# A minibinder against the methylthiotransferase MtaB

The target was MtaB, a tRNA (N(6)-L-threonylcarbamoyladenosine(37)-C(2))-methylthiotransferase from an unclassified member of the Elusimicrobiota. The sequence used may represent one domain of the enzyme.

Target sequence: MLIYFYTSGCKVNQYETQVLREQLCINGNTLTENIKEADICVINSCTVTHNADADCRQVARRILRVNPRAKIIVTGCYAVSSKEEIEKLSPNIKVFADKSKLLQELKHDRTPAGIESISSFHKHSRAFVKIQDGCDAFCSYCIVPRVRTKMWSKPKEPLFAELEALIKNGYQEVVLCGIRLGKYENGKNYKLTNLVKDIISNFDNLKVHFSSLEIAEITGELLELMLNLPERIVRHFHIPLQSGDDEILKKMKRPYSSKTFGEKIKYIYSRIPNIEITTDVIVGFPGETLEQFNNTLEFVKRNKFSKLHVFRYSPRKGTPASAMPDKVGPVEIKRRAKAVQIIYTKLMKPK

The site was a mostly helical surface near the end of this sequence, where hydrophobic side chains lay among lysines, arginines and glutamates. The binder was a three-helix protein of 83 residues.

Starting binder sequence: GGGSGREREEQRAENRRQHRKMTDIVMRFFQKSLPNMTPEQLAQLRQIFEGMFNPETEEDDPELDAILDKEFDALIENIKATQ

A model of the two together, with the target as the first chain:
């Protein structure tokens, strides 16, 4: 059968789609980039924002219009959170939160053995490798703990087999990915830095890159490793800031102040030559005043971020922030997002 | 219901006030970063920025935004050249 894949969202979603591609191809199916010829269309979508949910529905509607005979399968975080809403779109749509049940529906003769693994990464020059899943954080805006509820870290032995297969297939760089990557642990006192050391010592030509890390997860030990091995560890961190205002950070349940975050950023820059630091801000969080928004602008001005991702606050059902008073109106959220982007791009972005 | 024309106008007036306050914040950032702007350059920058928003709607206008972004860049380059 011909199978079309649509994937949106984080690097963990992209890894999970690659696992599905490989498992279905082993069973004799073929990939297609053309919706019109597909027998089956698989949508693996996130639910981090209302817009991500809407994008999934738009893709499903487009498939139904272009190829009415195709079966549509929706999986991923949106499938976990919104099964009934998605199934109401058409009788041709089936929702599988559990990817093993998705494989049973497609009459896969081989069930996945043990831990997820990949040997290639479709249409990319570097592979995203999921080593951690689940979130136990308390961030008041975030739905992820409600849709990825189980903390998990990939054991070293299957990970190393996976890395060996990727290297055999010509990959020279991997992005270690997780929902809370810095929470990786494999037994007592074996954390992310220990894993990186072991990867480097066991795989001579493999370069390591990190997905997002929280500011507190960047240890002195990790920085020393990065400093000493410029050819083995990509000098880039993505570190979510969210807000430059301390009252907003408290309402978000972020475990730092703007001062302590800024001091750590300055320290990282002083220790690692040519490092790039990228970040996120959320504008229009409930109760955010214009003065508090200005504190975010001032913080971004004082700190040299190589890239800034600006997110409009999007209420998610069941999050503490969705119940907070003093919501910022949609027009004002749009203004704040545009203002941050304009000021950053025109005045602050490093060259 | 049909009796809310006055309340809608009051909301539009509030949206315009909020837009002006936001614009003032943004212009202060540009003025701090480009301290030798003439009053004419500042007024031009303000007008371009204000043109990027309809204070009464959340609707985007990507074509207009692109035109104004080019005008913004051209003005910023001119201001930098006169610093």
């Amino acid at each position: 059968m011909l199978i079309y894949f649509y994937t949106s969202g984080c690097k963990v979603n992209q890894y999970e789609t690659q696992v599905l591609r490989e498992q279905l191809c082993i069973n004799g199916n073929t990939l297609t980039e053309n919706i019109k010829e597909a027998d089956i269309c698989v949508i693996n979508s996130c639910t981090v924002t209302h817009n991500a949910d809407a994008d999934c529905r738009q893709v499903a509607r487009r498939i139904l219009r272009v190829n009415p005979r195709a079966k549509i399968i929706v999986t991923g975080c949106y499938a976990v959170s919104s099964k009934e809403e998605i199934e109401k779109l058409s009788p041709n749509i089936k929702v599988f939160a559990d990817k093993s049940k998705l494989l049973q529906e497609l009459k896969h003769d081989r069930t996945p053995a043990g831990i997820e693994s990949i040997s290639s990464f479709h249409k990319h020059s570097r592979a995203f490798v999921k080593i951690q899943d689940g979130c136990d954080a308390f961030c008041s805006y975030c739905i992820v703990p409600r849709v990825r509820t189980k903390m998990w870290s990939k054991p070293k032995e299957p990970l190393f087999a996976e890395l060996e297969a990727l290297i055999k297939n010509g990959y020279q760089e991997v992005v270690l990915c997780g929902i809370r990557l810095g929470k990786y642990e494999n037994g007592k006192n074996y954390k992310l830095t220990n894993l990186v050391k072991d990867i480097i010592s066991n795989f001579d030509n493999l370069k390591v890159h990190f997905s997002s890390l929280e500011i507190a997860e960047i240890t002195g030990e990790l920085l020393e490793l990065m400093l000493n091995l410029p050819e083995r560890i990509v000098r880039h961190f993505h570190i979510p800031l969210q807000s430059g205002d301390d009252e907003i950070l408290k309402k978000m349940k972020r475990p730092y102040s703007s001062k302590t975050f800024g001091e750590k950023i300055k320290y990282i820059y002083s220790r690692i030559p040519n490092i790039e630091i990228t970040t996120d801000v959320i504008v229009g969080f409930p109760g955010e005043t214009l003065e508090q928004f200005n504190n975010t602008l001032e913080f971004v001005k004082r700190n040299k971020f190589s890239k800034l991702h600006v997110f409009r606050y999007s209420p998610r059902k069941g999050t503490p922030a969705s119940a907070m008073p003093d919501k910022v109106g949609p027009v004002e959220i749009k203004r704040r997002a545009k203002a941050v982007q304009i000021i950053y791009t025109k005045l602050m972005k490093p060259k | 219901g049909g009796g809310s024309g006055r309340e809608r106008e009051e909301q539009r007036a509030e949206n315009r006030r909020q837009h002006r306050k936001m614009t003032d914040i943004v212009m202060r950032f540009f003025q701090k970063s480009l301290p030798n702007m003439t009053p004419e350059q500042l007024a031009q920058l303000r007008q371009i920025f204000e043109g990027m928003f309809n204070p009464e709607t959340e609707e985007d206008d990507p074509e207009l935004d692109a035109i104004l972004d080019k005008e913004f860049d051209a003005l910023i380059e001119n201001i930098k050249a006169t610093q």

Below, residues numbered up to 83 belong to the binder, and those from 290 upward to the target. All structures and binding effects were predicted by computation, and none was measured in an experiment.

## Helices 1 and 2 on the hydrophobic patch

The first candidate changed F to R at position 29 in helix 1, and predicted binding was essentially unchanged. F29 had rested against target L297, E298, K301, I343 and M348. Arginine kept L297 and I343, hydrogen-bonded to N294 and formed a salt bridge with E298, which binder K32 no longer paired with. The polar contacts may have offset the lost packing. The mutation was not kept.

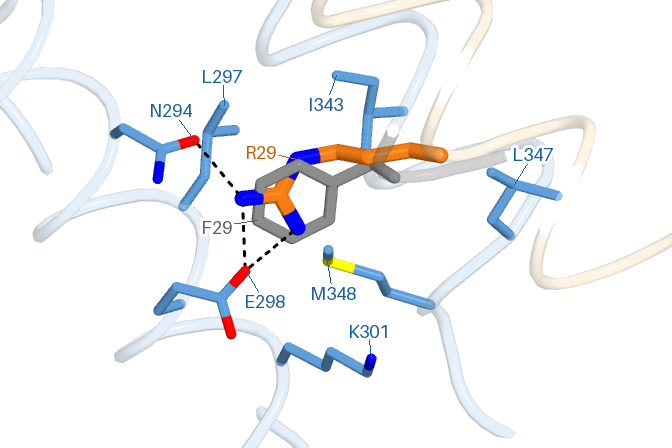
F to R at position 29, with the old side chain in gray, the new one in orange, and target residues including N294, E298 and I343 in blue. Each close-up shows one of several predicted models, with close polar atoms joined by dashes; the text follows the consensus of the predictions, so the two can differ.

Pairing F to N at position 29 with F to W at position 49 in helix 2 scored below the starting design. The short asparagine hydrogen-bonded to target K301 but retained only I343 as a packing partner. W49 added K338 to the existing contacts with A339 and I342. Thinner hydrophobic cover at position 29 was a plausible cause, although neither mutation was tested alone.

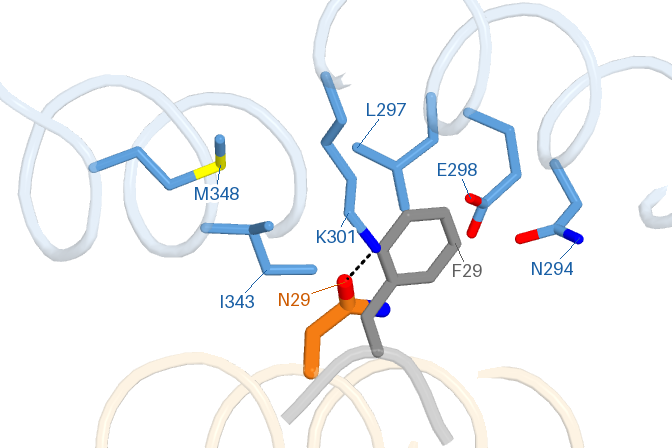
F to N at position 29, shown with target residues including L297, K301 and I343.

## The loop beside target K334

With D to E at position 60, the candidate came out level with the starting design in the prediction. This loop aspartate had formed salt bridges with target K334 and K338, whereas the longer glutamate paired with R312. Exchanging basic partners apparently made little difference, and D60 stayed.

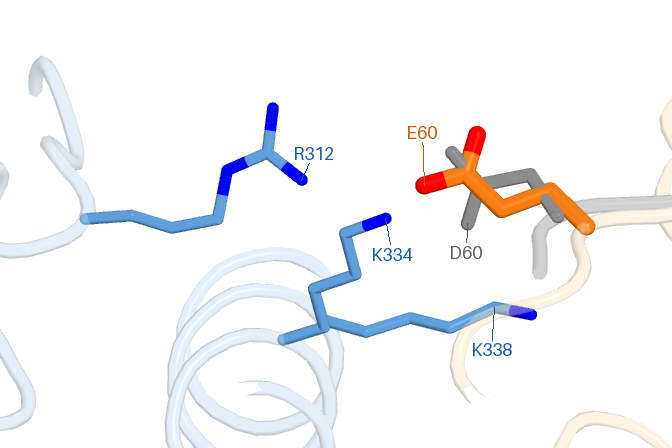
D to E at position 60, with target R312, K334 and K338.

Next door, E to Q at position 59 also left predicted binding about the same. Both residues made a backbone hydrogen bond with target K334, an interaction that did not appear to need the negative charge. The starting design remained the best design so far.

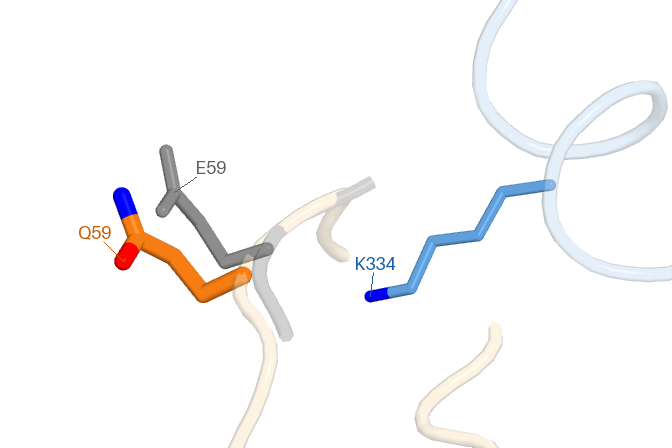
E to Q at position 59, beside target K334.

## Helix 3 and target K346

A candidate combining D to A at position 69 and D to F at position 73 was disfavored by the calculation. Both helix 3 aspartates had formed salt bridges with target K346. A69 made no lasting contact, while F73 lay against I342 and K346. The added packing seemed a poor substitute for charge pairing with the lysine, though the cost could not be assigned to either mutation.

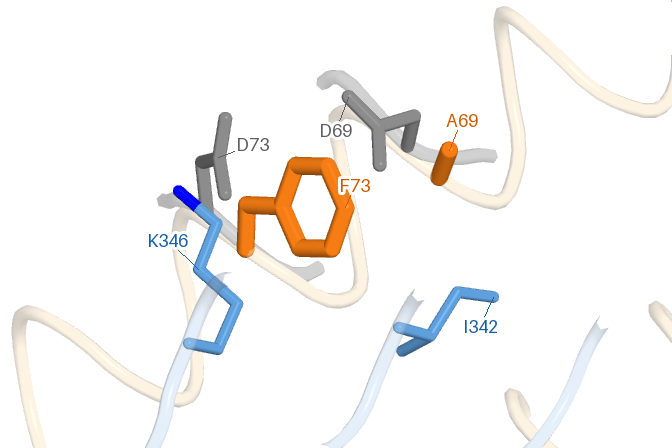
D to A at position 69 and D to F at position 73, with target I342 and K346.

## The loop near target V331

Changing E to K at position 56 improved predicted binding. The glutamate had only grazed target V331, and the lysine had no stable partner, so direct contacts did not explain the result. Elsewhere, binder F30 gained target I343, and F53 gained A339 and a backbone hydrogen bond with R335, while N15 and H19 lost contacts with R335. This candidate became the best design so far.

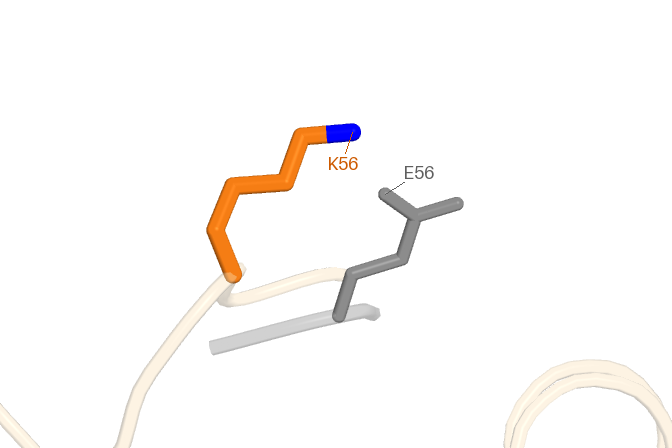
E to K at position 56, with no target residue near enough to be drawn.

## Helix 1 and its supporting contacts

On that background, I to L at position 25 was predicted to bind more tightly. Isoleucine had touched only target L290, but leucine reached F293, N294 and L297 as well. Leucine branches farther from the backbone, which probably let the same hydrophobic volume fit better along the target helix. L25 was carried forward with K56.

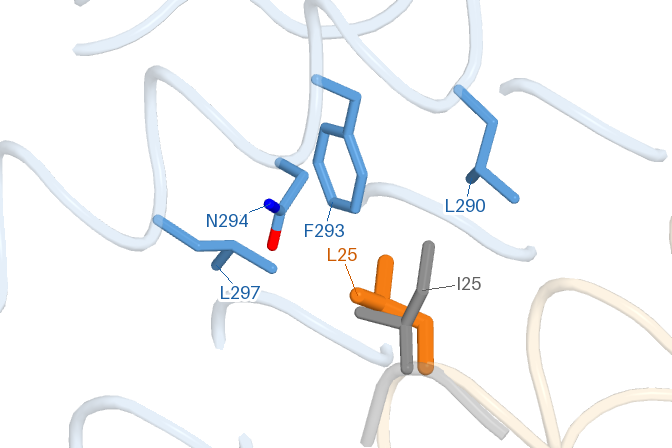
I to L at position 25, with target L290, F293, N294 and L297.

The next candidate carried F to Y at position 29 and P to V at position 55, and it came out ahead in the prediction. Tyrosine preserved the ring's contacts with target L297, E298, I343 and M348 and added hydrogen bonds to N294 and E298. In the loop, valine kept proline's contacts with V331 and K334 and added packing and a backbone hydrogen bond with R335. Unlike proline, valine has a backbone NH and no ring restricting its conformation. Either mutation could have contributed, and both entered the best design so far.

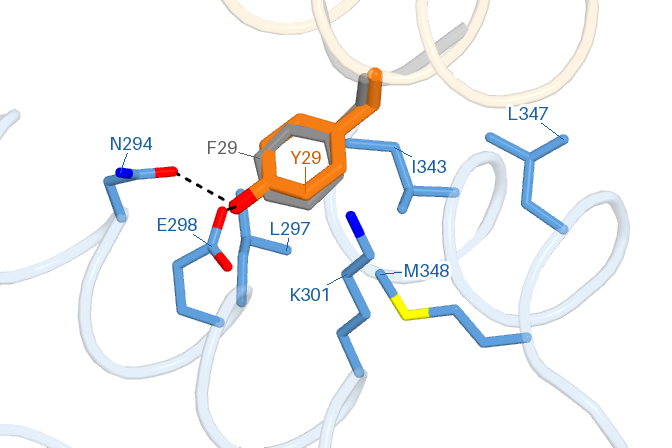
F to Y at position 29, with target residues including N294, L297, E298 and M348.

Predicted binding was sharply reduced by Y to T at position 29 together with F to A at position 53. Threonine touched only target I343 and lost the tyrosine's hydrogen bonds. In helix 2, alanine kept the backbone hydrogen bond with R335 but gave up the ring's packing against R335, K338 and A339. Removing two aromatic side chains probably left the interface underfilled, though their separate shares were unknown.

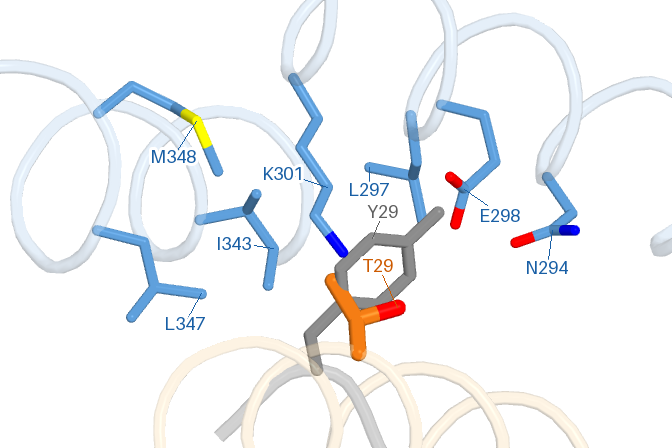
Y to T at position 29, with target residues including N294, E298 and I343.

A single mutation, Y to H at position 29, also scored far below the best design so far. Histidine still hydrogen-bonded to target N294 and touched L297, E298 and I343, but it lost the hydrogen bond to E298 and the packing against N294 and M348. Its smaller, more polar ring seemed unable to span the site. Since the long arginine had matched phenylalanine, reach may have mattered more than aromaticity itself. Y29 was retained.

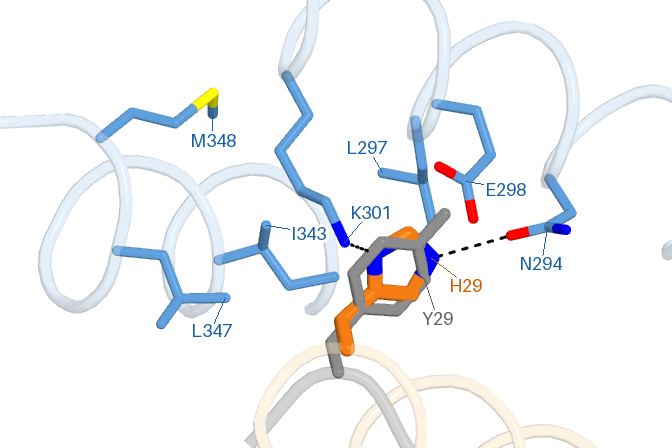
Y to H at position 29, with target residues including N294, E298 and M348.

## The rim of the interface

The calculation had no clear preference when K was changed to W at position 32 in helix 1. The lysine had sat close to target K301, another positive charge, and tryptophan leaned against that residue instead. Relieving the apparent repulsion brought no evident benefit, perhaps because water already screened the charges. K32 stayed.

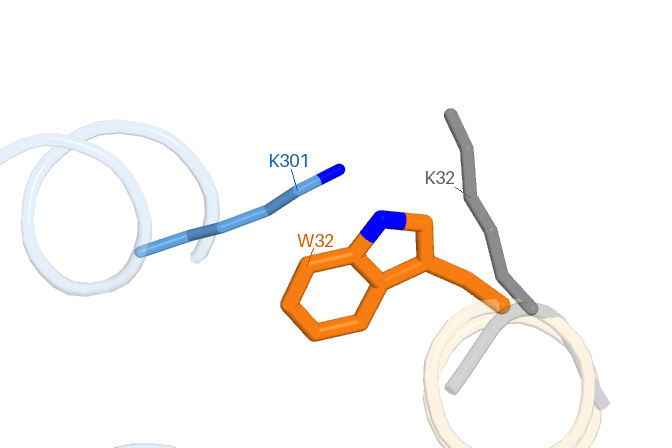
K to W at position 32, beside target K301.

Earlier in the same helix, H to M at position 19 left predicted binding effectively unchanged. Each side chain only brushed target R335, suggesting that the position contributed little in this design. Small contact shifts around I342 and I343 brought no net gain, and the mutation was dropped.

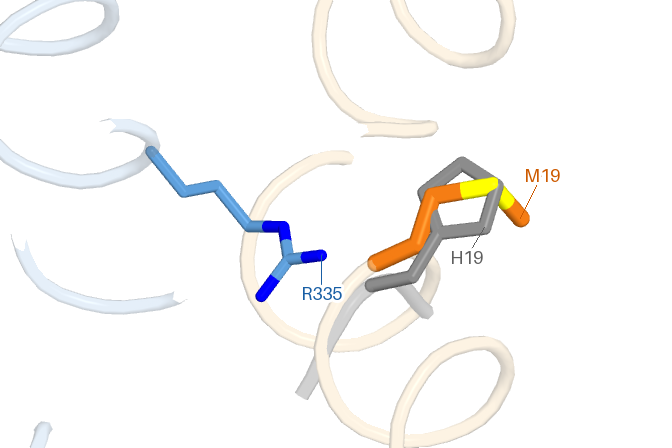
H to M at position 19, beside target R335.

A candidate with Q to E at position 18 and E to Y at position 58 scored on a par with the best design so far. In helix 1, E18 gained a salt bridge with target R335 but lay close to the like-charged E332. In the loop, Y58 kept the P330 contact and the backbone hydrogen bond with R312, and added packing against that arginine. Gains and costs may have cancelled, and neither mutation was kept.

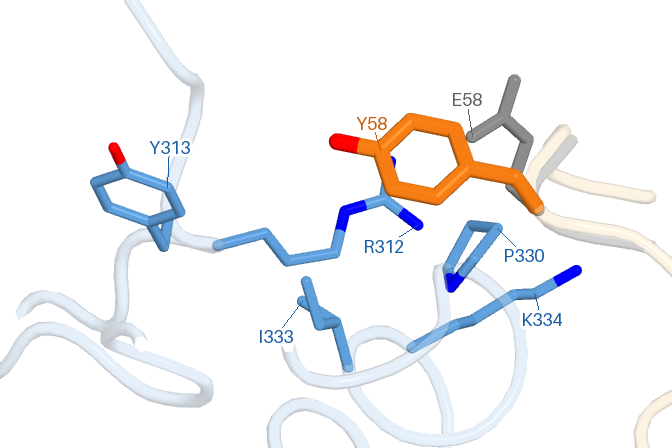
E to Y at position 58, with target residues including R312, P330 and K334.

In helix 3, F to Y at position 72 came out neither ahead nor behind in the prediction. Phenylalanine had contacted target I342 and K346, while tyrosine kept only K346. Binder F30, M52 and F53 picked up contacts with I342, possibly compensating. F72 was retained.

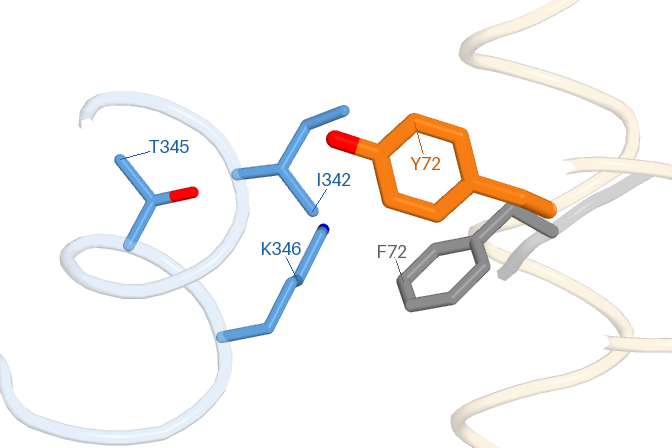
F to Y at position 72, with target I342, T345 and K346.

## The interface as a whole

The best design overall carried I to L at position 25, F to Y at position 29, P to V at position 55 and E to K at position 56. Its predicted binding was greatly improved over the start, and its interface was modelled with confidence.

Final binder sequence: GGGSGREREEQRAENRRQHRKMTDLVMRYFQKSLPNMTPEQLAQLRQIFEGMFNVKTEEDDPELDAILDKEFDALIENIKATQ

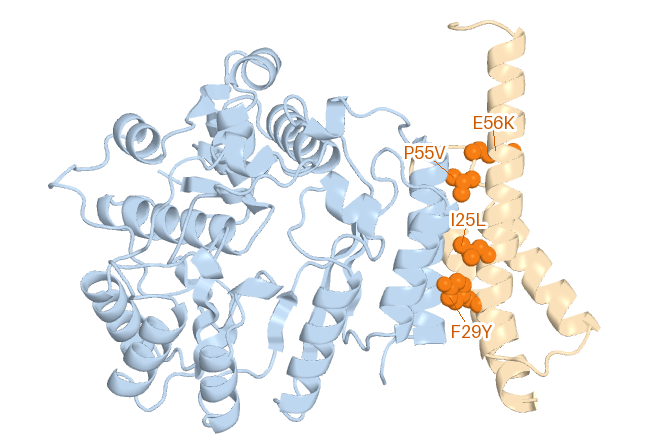
The whole final complex, with the target in pale blue, the binder in pale orange, and side chains that differ from the start as orange spheres.

The predictions favored a well-filled hydrophobic center. Leucine suited position 25, against target L290 and F293. Tyrosine at position 29 reached L297, I343 and M348 while hydrogen-bonding to N294 and E298. Binder M22, V26, F30 and F53 supplied further nonpolar packing along the target helix running from R335 to L347.

Around that center, the favored design had valine at position 55, lysine at position 56, backbone hydrogen bonds from the loop, and acidic residues at positions 60, 65 and 73 facing target R312, K338 and K346. The mutations tried at positions 18, 19, 32, 58, 59, 60 and 72 made little difference. The calculations argued against shortening the side chain at position 29, alone or together with position 53, and against replacing both aspartates near target K346 with nonpolar residues.